# Reading a nanobody interface on a DUF2334 protein

A tryptophan sits on one helix of this target, flanked by leucines and aspartates, with a second helical stretch nearby. The target is a DUF2334 domain-containing protein from Actinomycetota, and the binder is a nanobody. All structures and binding effects here are predicted by computer, and none is measured in a laboratory.

Target sequence: MTTVAADRVAVTLHDITPSSFGRIALVRDWLDDLGVERATLLVVPASDLHPLQDHSEPLVAWLEERRARGDVIAQQGLRNRCDRRPSRLGRARGGMLGIDPAAEFAYLSPSETSRAVEAGWRILRLAGLEPSGFVAPGYAYTQALHAVLSRRFAWWAGSQRLYGPGSPADGTPLAAPVELGARPAHRCGLLNALRRHRSEPQAGELLRLDLRTGGLDARRDVVAVEQLLGVRHRTAVTLDELELSARPSAA

Starting nanobody: QVQLQESGGGLEQAGDSLRLSCAASGLISSRSAMGWFRQAPGKEREFVAYINWRRGYTYYTNSVKGRFTISRDNAKNTVYLQMNSLKPEDTAVYYCARREKNRFGFFSDSYLYWGQGTQVTVSS

The two are predicted to dock like this:
Amino acid sequence: MTTVAADRVAVTLHDITPSSFGRIALVRDWLDDLGVERATLLVVPASDLHPLQDHSEPLVAWLEERRARGDVIAQQGLRNRCDRRPSRLGRARGGMLGIDPAAEFAYLSPSETSRAVEAGWRILRLAGLEPSGFVAPGYAYTQALHAVLSRRFAWWAGSQRLYGPGSPADGTPLAAPVELGARPAHRCGLLNALRRHRSEPQAGELLRLDLRTGGLDARRDVVAVEQLLGVRHRTAVTLDELELSARPSAA
Amino acid sequence: QVQLQESGGGLEQAGDSLRLSCAASGLISSRSAMGWFRQAPGKEREFVAYINWRRGYTYYTNSVKGRFTISRDNAKNTVYLQMNSLKPEDTAVYYCARREKNRFGFFSDSYLYWGQGTQVTVSS
């Protein structure tokens, strides 16, 4: 039974913090019931003023239990918010100002980028979690961030690319995720995924499902996810398990 | 068969505290969850609080966060809702419920087993 080339699902839980933990644990319990045996858990290392260890004992214990059961831990940014006030030059360059979480790294120098990534990594390591991968808030990468990540992590994921130290500079193609909770527009992606589900499956198809804190508040989104995951068997995989291969090179 | 029986409701003044209990008379799976819902007159039944049975992880609706605490006693098959700093808008029938497998726990139709409800009335 384990030799059949089956469709795959990569479920990624974003925005894991001490404050989001109760909701995330509920979502993860629900995913277990739906047969999602393995998932990627994105932990925000410094969402609060204190390290994870000081006020996060139930979260750390839960993460250790999930890892033991097959989930994997990855680092999500550092604070999941932009703390840097844009400089005059930064405002002119970016057009985006202030508090967008996706701008966490946008205005950092290379040394500031390295410091932020390393600080987050040390926080997670001190908690015993040792992340193998990284995801930038909003999938927003800079050249400096790519360079720093190549020295620390086995992988880091964009919205449509998977990167790693041994892959080409642009990474390898990755299916775009169905995102729940990111913005009001996520419903179109969910409905499109349901329509594709009604087609004949293609061997080895990957469904990516990103769940954020604000997702699943609408009953019809929950039902749609249950239909998507419950109608056809998919092998649950983590982002660690995705192959960083040069597909297809110029041939 | 699971049967749920709430107790502890009553009339309180604003600012007071009240503790609700819900005794279950059947097996509660270690992967199961319990919730409290409430229904005010003329309103839809709304989610209040959730607790994972095995590890005690909790979640609360925003209007009660910081004031209400859900807990459980696995040995007694009982879940509790400690309600502090009561407000008149907390007036409702409170229901204990057990989550149905494969259903997300924020919606009342995801729960298979319900108690009879206990009235909480908070006067100003």
């Amino acid at each position: 039974m384990t030799t059949v080339a089956a469709d795959r699902v990569a479920v990624t839980l974003h925005d894991i913090t001490p404050s989001s933990f109760g909701r995330i644990a509920l979502v993860r319990d629900w995913l277990d019931d739906l047969g999602v045996e393995r998932a990627t858990l994105l932990v925000v290392p410094a969402s609060d003023l204190h390290p994870l260890q000081d006020h996060s004992e139930p979260l750390v214990a839960w993460l250790e239990e999930r890892r033991a059961r097959g989930d994997v831990i990855a680092q999500q940014g550092l604070r999941n918010r932009c703390d840097r006030r844009p400089s005059r030059l930064g405002r002119a360059r970016g057009g985006m100002l202030g508090i967008d979480p996706a701008a966490e790294f946008a205005y950092l120098s290379p040394s500031e980028t390295s410091r932020a990534v390393e600080a987050g990594w040390r926080i997670l390591r001190l908690a015993g979690l040792e992340p193998s991968g990284f995801v930038a808030p909003g999938y927003a990468y800079t050249q400096a961030l790519h360079a720093v990540l190549s020295r620390r992590f086995a992988w880091w994921a964009g919205s449509q690319r998977l990167y790693g130290p041994g892959s080409p500079a642009d990474g390898t193609p990755l299916a775009a995720p169905v995102e729940l909770g990111a913005r009001p527009a996520h419903r179109c992606g969910l409905l499109n995924a349901l329509r594709r589900h009604r087609s004949e499956p293609q061997a080895g198809e990957l469904l990516r499902l990103d769940l954020r804190t604000g997702g699943l508040d609408a009953r019809r989104d929950v039902v749609a996810v249950e239909q998507l995951l419950g109608v056809r068997h998919r092998t649950a995989v983590t982002l660690d398990e995705l192959e960083l291969s040069a597909r297809p090179s110029a041939a | 068969q699971v049967q749920l029986q709430e107790s502890g409701g009553g009339l309180e003044q604003a600012g007071d505290s009240l503790r609700l209990s819900c005794a279950a008379s059947g097996l509660i799976s270690s992967r199961s969850a319990m919730g409290w819902f409430r229904q005010a007159p003329g309103k839809e039944r709304e989610f209040v609080a959730y607790i994972n049975w095995r590890r005690g992880y909790t979640y609360y609706t925003n209007s009660v966060k910081g004031r209400f605490t859900i807990s459980r006693d696995n040995a007694k098959n009982t879940v509790y809702l400690q309600m502090n700093s009561l407000k008149p808008e907390d007036t409702a029938v409170y229901y204990c419920a057990r989550r149905e497998k494969n259903r997300f726990g924020f919606f009342s139709d995801s729960y298979l087993y319900w108690g009879q409800g206990t009235q909480v009335t908070v006067s100003s």

Numbering runs sequentially along each chain. The binder's CDR2 loop meets the target helix bearing Leu26, Asp29, Trp30 and Asp33, while CDR3 spans that helix and the target's stretch from Leu216 to Val222. Each variant is built on the running best, initially the starting nanobody, and every replacement is in the binder.

## Variant 1

Q: How does the variant with Tyr50Met, Tyr57Trp, Phe104Ile and Gly105Leu rank against the running best in predicted binding?

A: Far below it, so it is dropped. In CDR2, Tyr50 originally hydrogen-bonds to target Asp29, and Tyr57 rests against target Phe21 and Trp62. In CDR3, Phe104 fills a hydrophobic patch of target Leu26, Val27, Trp30, Leu216 and Val222, while Gly105 grazes Leu26. The variant cannot be placed reliably on the target, so no single replacement can be blamed.

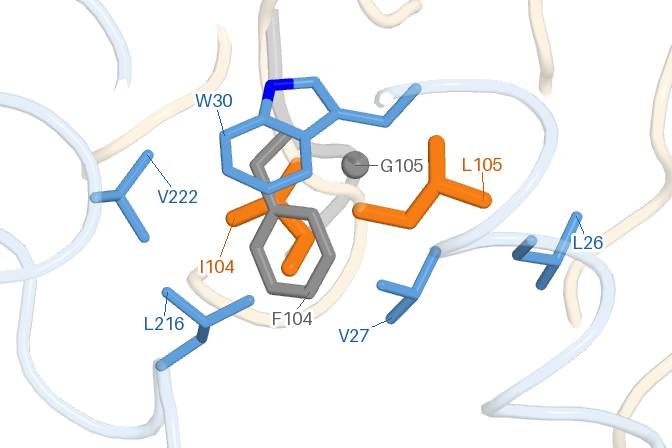
Phe104Ile and Gly105Leu beside target Leu26, Trp30 and Val222, with old side chains gray, new ones orange and target residues blue. In every panel, a dashed line is a polar contact in that particular model; the text follows the consensus of the predictions, so the two can differ.

## Variant 2

Q: Is the variant with Asn102Asp and Phe107Val predicted to bind worse than the running best?

A: Yes, much worse, and it is discarded. Binder Asn102 lies against target Asp33, and binder Phe107 covers target Ala218, Arg219 and Val222. No trustworthy binding mode emerges for the variant. Plausibly, the new carboxylate repels Asp33, or valine is too small to replace the ring.

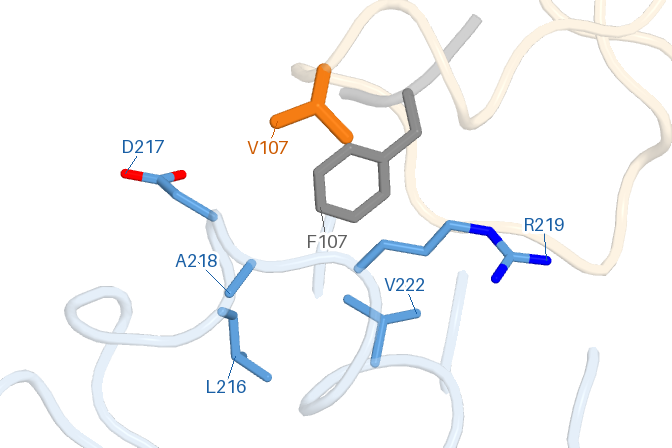
Phe107Val beside target Ala218, Arg219 and Val222.

## Variant 3

Q: If we introduce Arg99Lys and Glu100Arg, should we expect the binder to improve?

A: Yes, improvement is expected, and both carry forward. In CDR3, Lys99 keeps the salt bridge to target Asp33, while position 100 has no lasting contact before or after. Trading an acid for a base may suit the acidic target helix. Elsewhere, binder Phe104 gains a backbone hydrogen bond to target Glu226, and binder Arg54 loses its bridge to target Glu65.

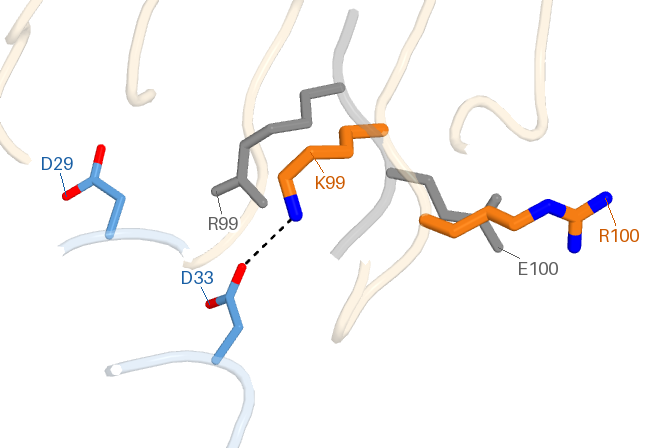
Arg99Lys and Glu100Arg with target Asp29 and Asp33.

## Variant 4

Q: In the model, do Lys101Arg and Asn102Gly tighten or loosen the complex?

A: They tighten the modelled complex, and both are kept. Binder Lys101 has no steady partner, whereas Arg101 lies against target Asp33 and forms a salt bridge with it. Position 102 trades contact with target Leu34 for a backbone hydrogen bond to Asp33. Glycine may let the loop approach more closely, though either replacement could supply the gain.

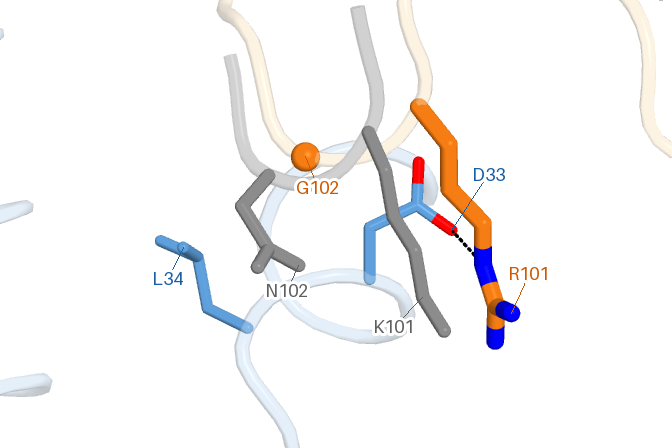
Asn102Gly and Lys101Arg beside target Asp33 and Leu34.

## Variant 5

Q: What would you expect Arg55Gly and Phe107Tyr to do to binding strength?

A: They are predicted to weaken it, so the running best stands. In CDR2, Gly55 forfeits arginine's salt bridge to target Glu65. Binder Tyr107 stays against target Arg219 and Val222 and adds a hydrogen bond to the backbone of target Leu216. However, binder Phe106 leaves target Arg23 and Leu26, and binder Tyr57 leaves target Phe21. These losses may outweigh the new bond.

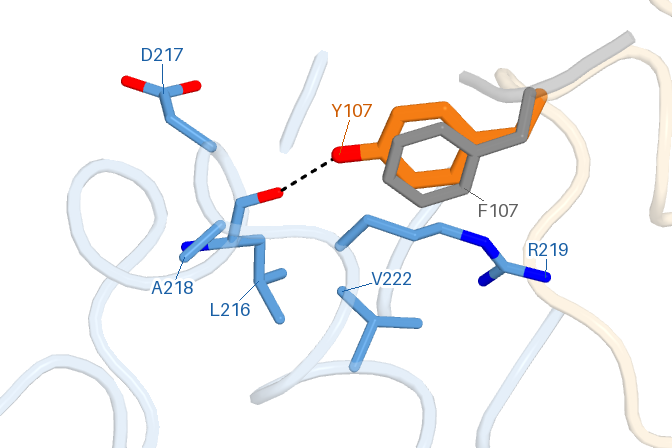
Phe107Tyr beside target Leu216, Arg219 and Val222.

## Variant 6

Q: Where does Gly105Pro rank against the running best in predicted binding?

A: Above it, and the proline is retained. Binder Gly105 only brushes target Leu26, whereas the proline ring settles against it and may also stiffen CDR3. Binder Gly102 gains a backbone hydrogen bond to target Trp30. The design advances even though binder Tyr50 and Tyr59 lose hydrogen bonds to target Asp29 and Arg23, respectively.

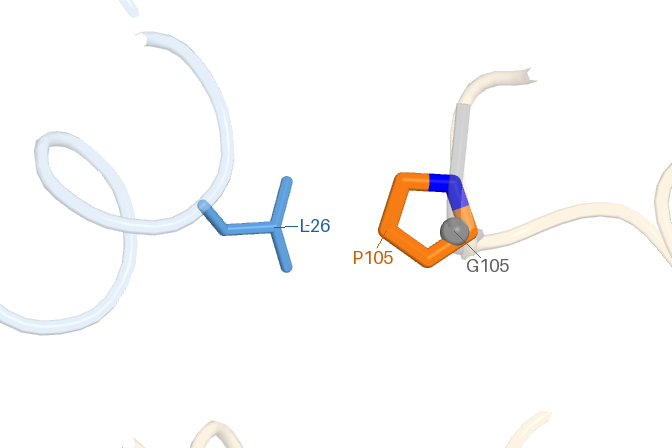
Gly105Pro beside target Leu26.

## Variant 7

Q: Is Gly102Tyr a worse binder than the running best in the prediction?

A: Yes, it is predicted to be worse, and glycine stays. The backbone of binder Gly102 hydrogen-bonds to target Trp30 and Asp33. Tyrosine lies against Asp33 but makes neither bond, suggesting that a bulky side chain keeps the backbone from its partners.

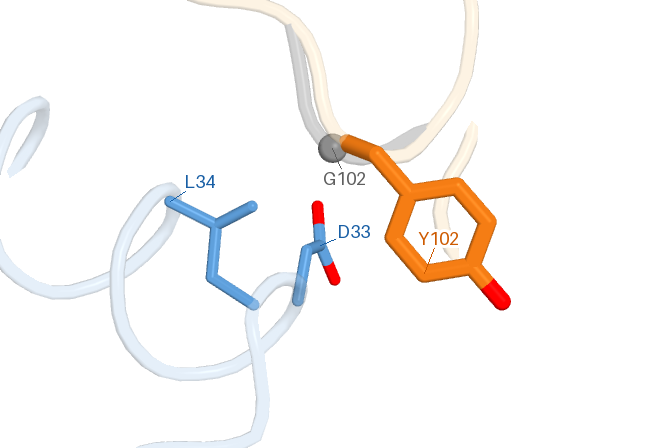
Gly102Tyr beside target Asp33 and Leu34.

## Variant 8

Q: Should we expect an improvement from Tyr57Phe, Phe106Ile, Phe107Tyr and Ser108Val together?

A: Yes, better binding is expected, and all four carry forward. Binder position 57 keeps target Ala25 and exchanges Trp62 for Leu26 and Asp29, while binder Tyr50 regains its hydrogen bond to Asp29. In CDR3, Ile106 only skims target Arg23 and Leu26, which phenylalanine contacts fully. Tyr107 keeps target Arg219 and Val222 but loses Asp217, and position 108 still has no steady partner. CDR2 may sit better on the helix, but no replacement earns individual credit.

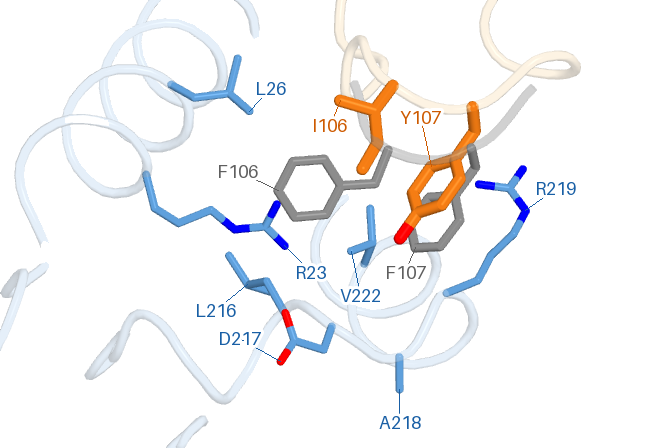
Phe107Tyr and Phe106Ile with target Arg23, Leu26, Arg219 and Val222.

## Variant 9

Q: Do Arg31Asn, Tyr50Glu, Lys99Arg and Tyr107Phe tighten or loosen the modelled complex?

A: They loosen it greatly in the model, and none is kept. Binder Glu50 loses the hydrogen bond to target Asp29 and may repel that acid, from which binder Asn52 and Phe57 also withdraw. Binder Arg99 fails to keep the bridge to target Asp33. Binder Phe107 adds contact with target Asp217 and Ala218, evidently not enough to compensate. Position 31, in CDR1, has no steady contact either way.

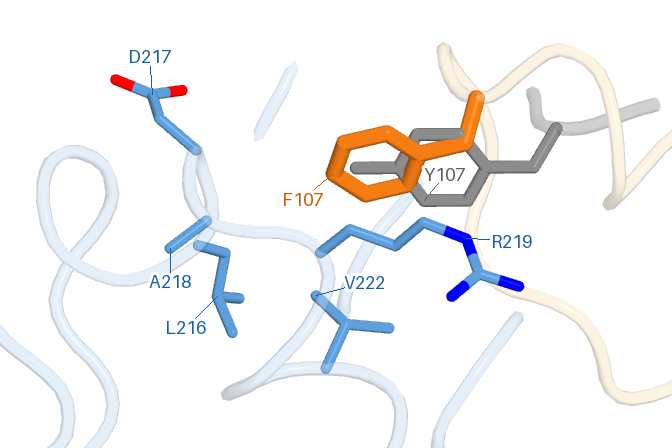
Tyr107Phe beside target Asp217, Ala218, Arg219 and Val222.

## Variant 10

Q: What are Tyr59Leu and Lys99Arg likely to do to binding strength?

A: The prediction is a large weakening, so both are dropped. Their own contacts do not explain it: binder Leu59 still meets target Leu26, and binder Arg99 still bridges to target Asp33. However, binder Tyr50, Asn52 and Phe57 all lose target Asp29, so a shift of CDR2 may be responsible.

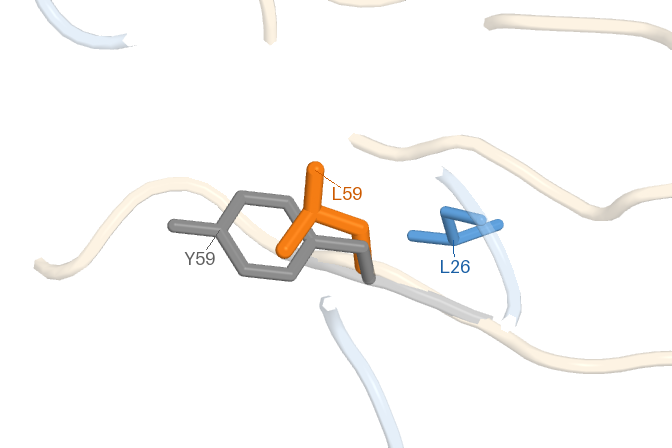
Tyr59Leu beside target Leu26, with the old binder laid onto the new pose.

## Variant 11

Q: How should Arg31Lys, Tyr50Leu, Arg100Thr and Ile106Met together be ranked against the running best?

A: Far below it in predicted binding, and the variant is set aside. Binder Leu50 has no hydroxyl to offer target Asp29, and binder Asn52 and Phe57 again lose that residue. The other replacements alter only glancing contacts: Lys31 now brushes target Asp33, Thr100 no longer does, and Met106 skims target Leu26 but not Arg23. Losing Asp29 is a plausible cause, though it is not isolated.

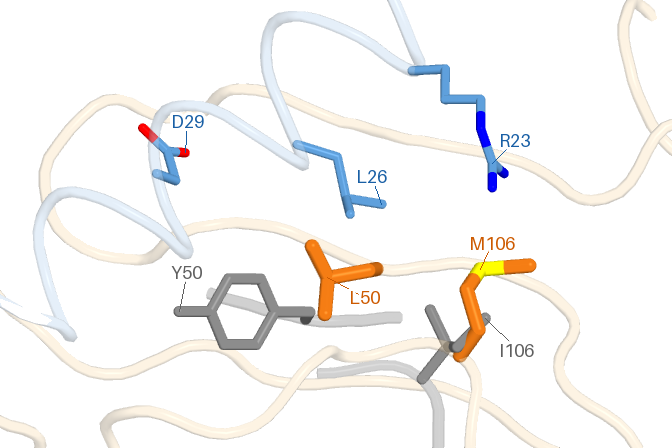
Tyr50Leu and Ile106Met with target Arg23, Leu26 and Asp29.

## Variant 12

Q: Is Phe104Leu predicted to bind worse than the running best?

A: No, it is predicted to bind better, and it is adopted. Binder Leu104 keeps target Leu26, Trp30 and Val222, along with the backbone hydrogen bond to Glu226. It gives up target Arg23 and Val27 and gains Leu216, so the smaller side chain may fit the patch more comfortably. Meanwhile, binder Arg55 forms salt bridges with target Asp29 and Asp33, and binder Asn52 releases Asp29.

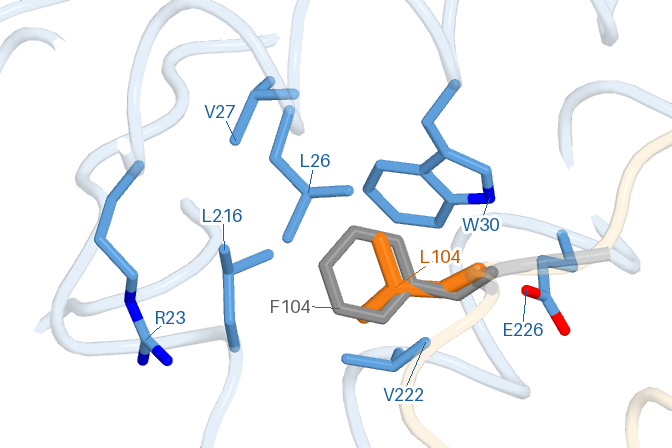
Phe104Leu among target Leu26, Trp30, Leu216, Val222 and Glu226.

## Variant 13

Q: If we introduce Lys99His and Arg103Asn, should the binder improve?

A: No, expect no meaningful change in predicted binding, and the running best stands. Binder His99 loses the salt bridge to target Asp33, and binder Asn103 touches target Glu226 without arginine's charge pairing. Binder Tyr50 also loses its bond to target Asp29. Binder Arg101 now bridges to Asp33, which may offset some of these losses.

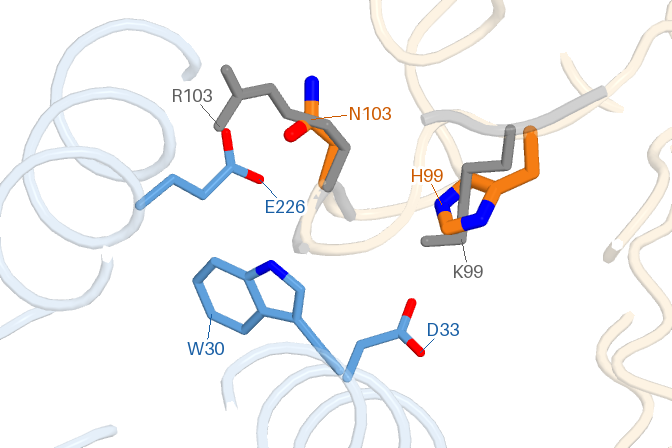
Arg103Asn and Lys99His with target Trp30, Asp33 and Glu226.

## Variant 14

Q: In the model, does Arg55Gly alone tighten or loosen the complex?

A: Neither; modelled binding is about the same, and arginine stays. Glycine gives up salt bridges to target Asp29 and Asp33 and contact with Asp32, while binder Asn52 recovers a hydrogen bond to Asp29. That bond may compensate, or the bridges may be worth little, as is common for charges exposed to water.

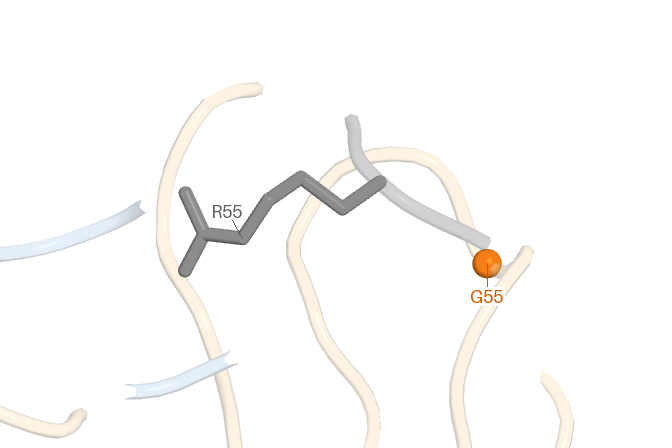
Arg55Gly with the old binder laid onto the new pose and no target residue near enough to draw.

## Variant 15

Q: What would you expect Asn52Trp, Arg103His, Leu104Ile and Tyr107Arg to do to binding strength?

A: They are predicted to weaken it severely, and none is kept. In the running best, binder Asn52 grazes target Asp29, Arg103 pairs with target Glu226, Leu104 fills the hydrophobic patch, and Tyr107 covers target Arg219 and Val222 while bonding to the Leu216 backbone. The variant finds no reliable placement. Arginine could repel Arg219, and isoleucine's branching close to the backbone could suit the patch poorly, but neither is tested alone.

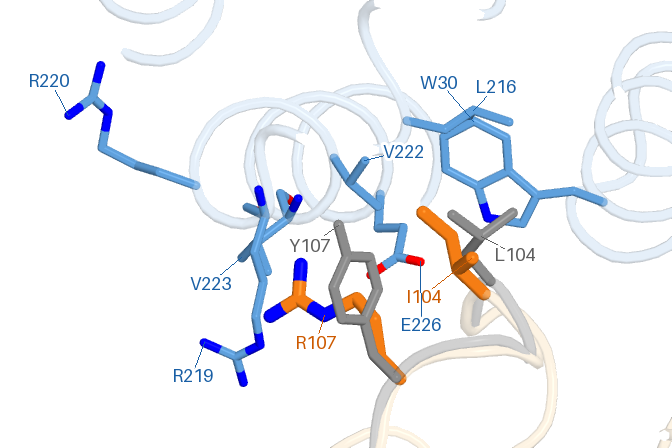
Leu104Ile and Tyr107Arg near target Trp30, Leu216, Arg219 and Val222, with the variant laid onto the earlier design's pose.

## What this target wants

Variant 12 is the overall best, predicted to bind far better than the start, with a confidently modelled interface. It carries Tyr57Phe, Arg99Lys, Glu100Arg, Lys101Arg, Asn102Gly, Phe104Leu, Gly105Pro, Phe106Ile, Phe107Tyr and Ser108Val.

Final sequence: QVQLQESGGGLEQAGDSLRLSCAASGLISSRSAMGWFRQAPGKEREFVAYINWRRGFTYYTNSVKGRFTISRDNAKNTVYLQMNSLKPEDTAVYYCARKRRGRLPIYVDSYLYWGQGTQVTVSS

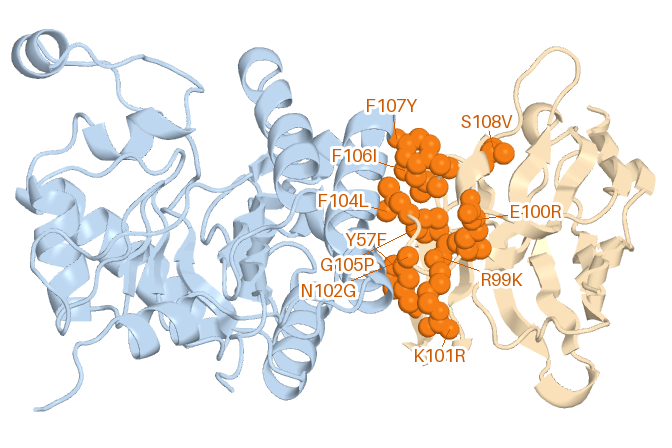
The whole final complex, with the target pale blue, the binder pale orange and side chains that differ from the start as orange spheres.

The predictions favor a hydrophobic center: binder Leu104 among target Leu26, Trp30, Leu216 and Val222, with binder Pro105, Phe57 and Tyr59 also against Leu26. They favor glycine at binder position 102, whose backbone bonds to target Trp30 and Asp33, and an aromatic ring at 107 over target Arg219 and Val222. Tyrosine is favored at 50, facing target Asp29, although that hydrogen bond comes and goes.

Around this center, the best design pairs opposite charges: binder Arg55 and Lys99 with the target's aspartates, Arg103 with target Glu226, and Asp109 with target Arg219. The bridges from 55, 99 and 103 appear dispensable, and the one from 109 is untested.

The predictions disfavor tyrosine at binder position 102. On weaker evidence, from combined replacements only, they also argue against replacing Tyr50 or Tyr59, returning to arginine at 99, and placing aspartate at 102, isoleucine at 104, or valine or arginine at 107.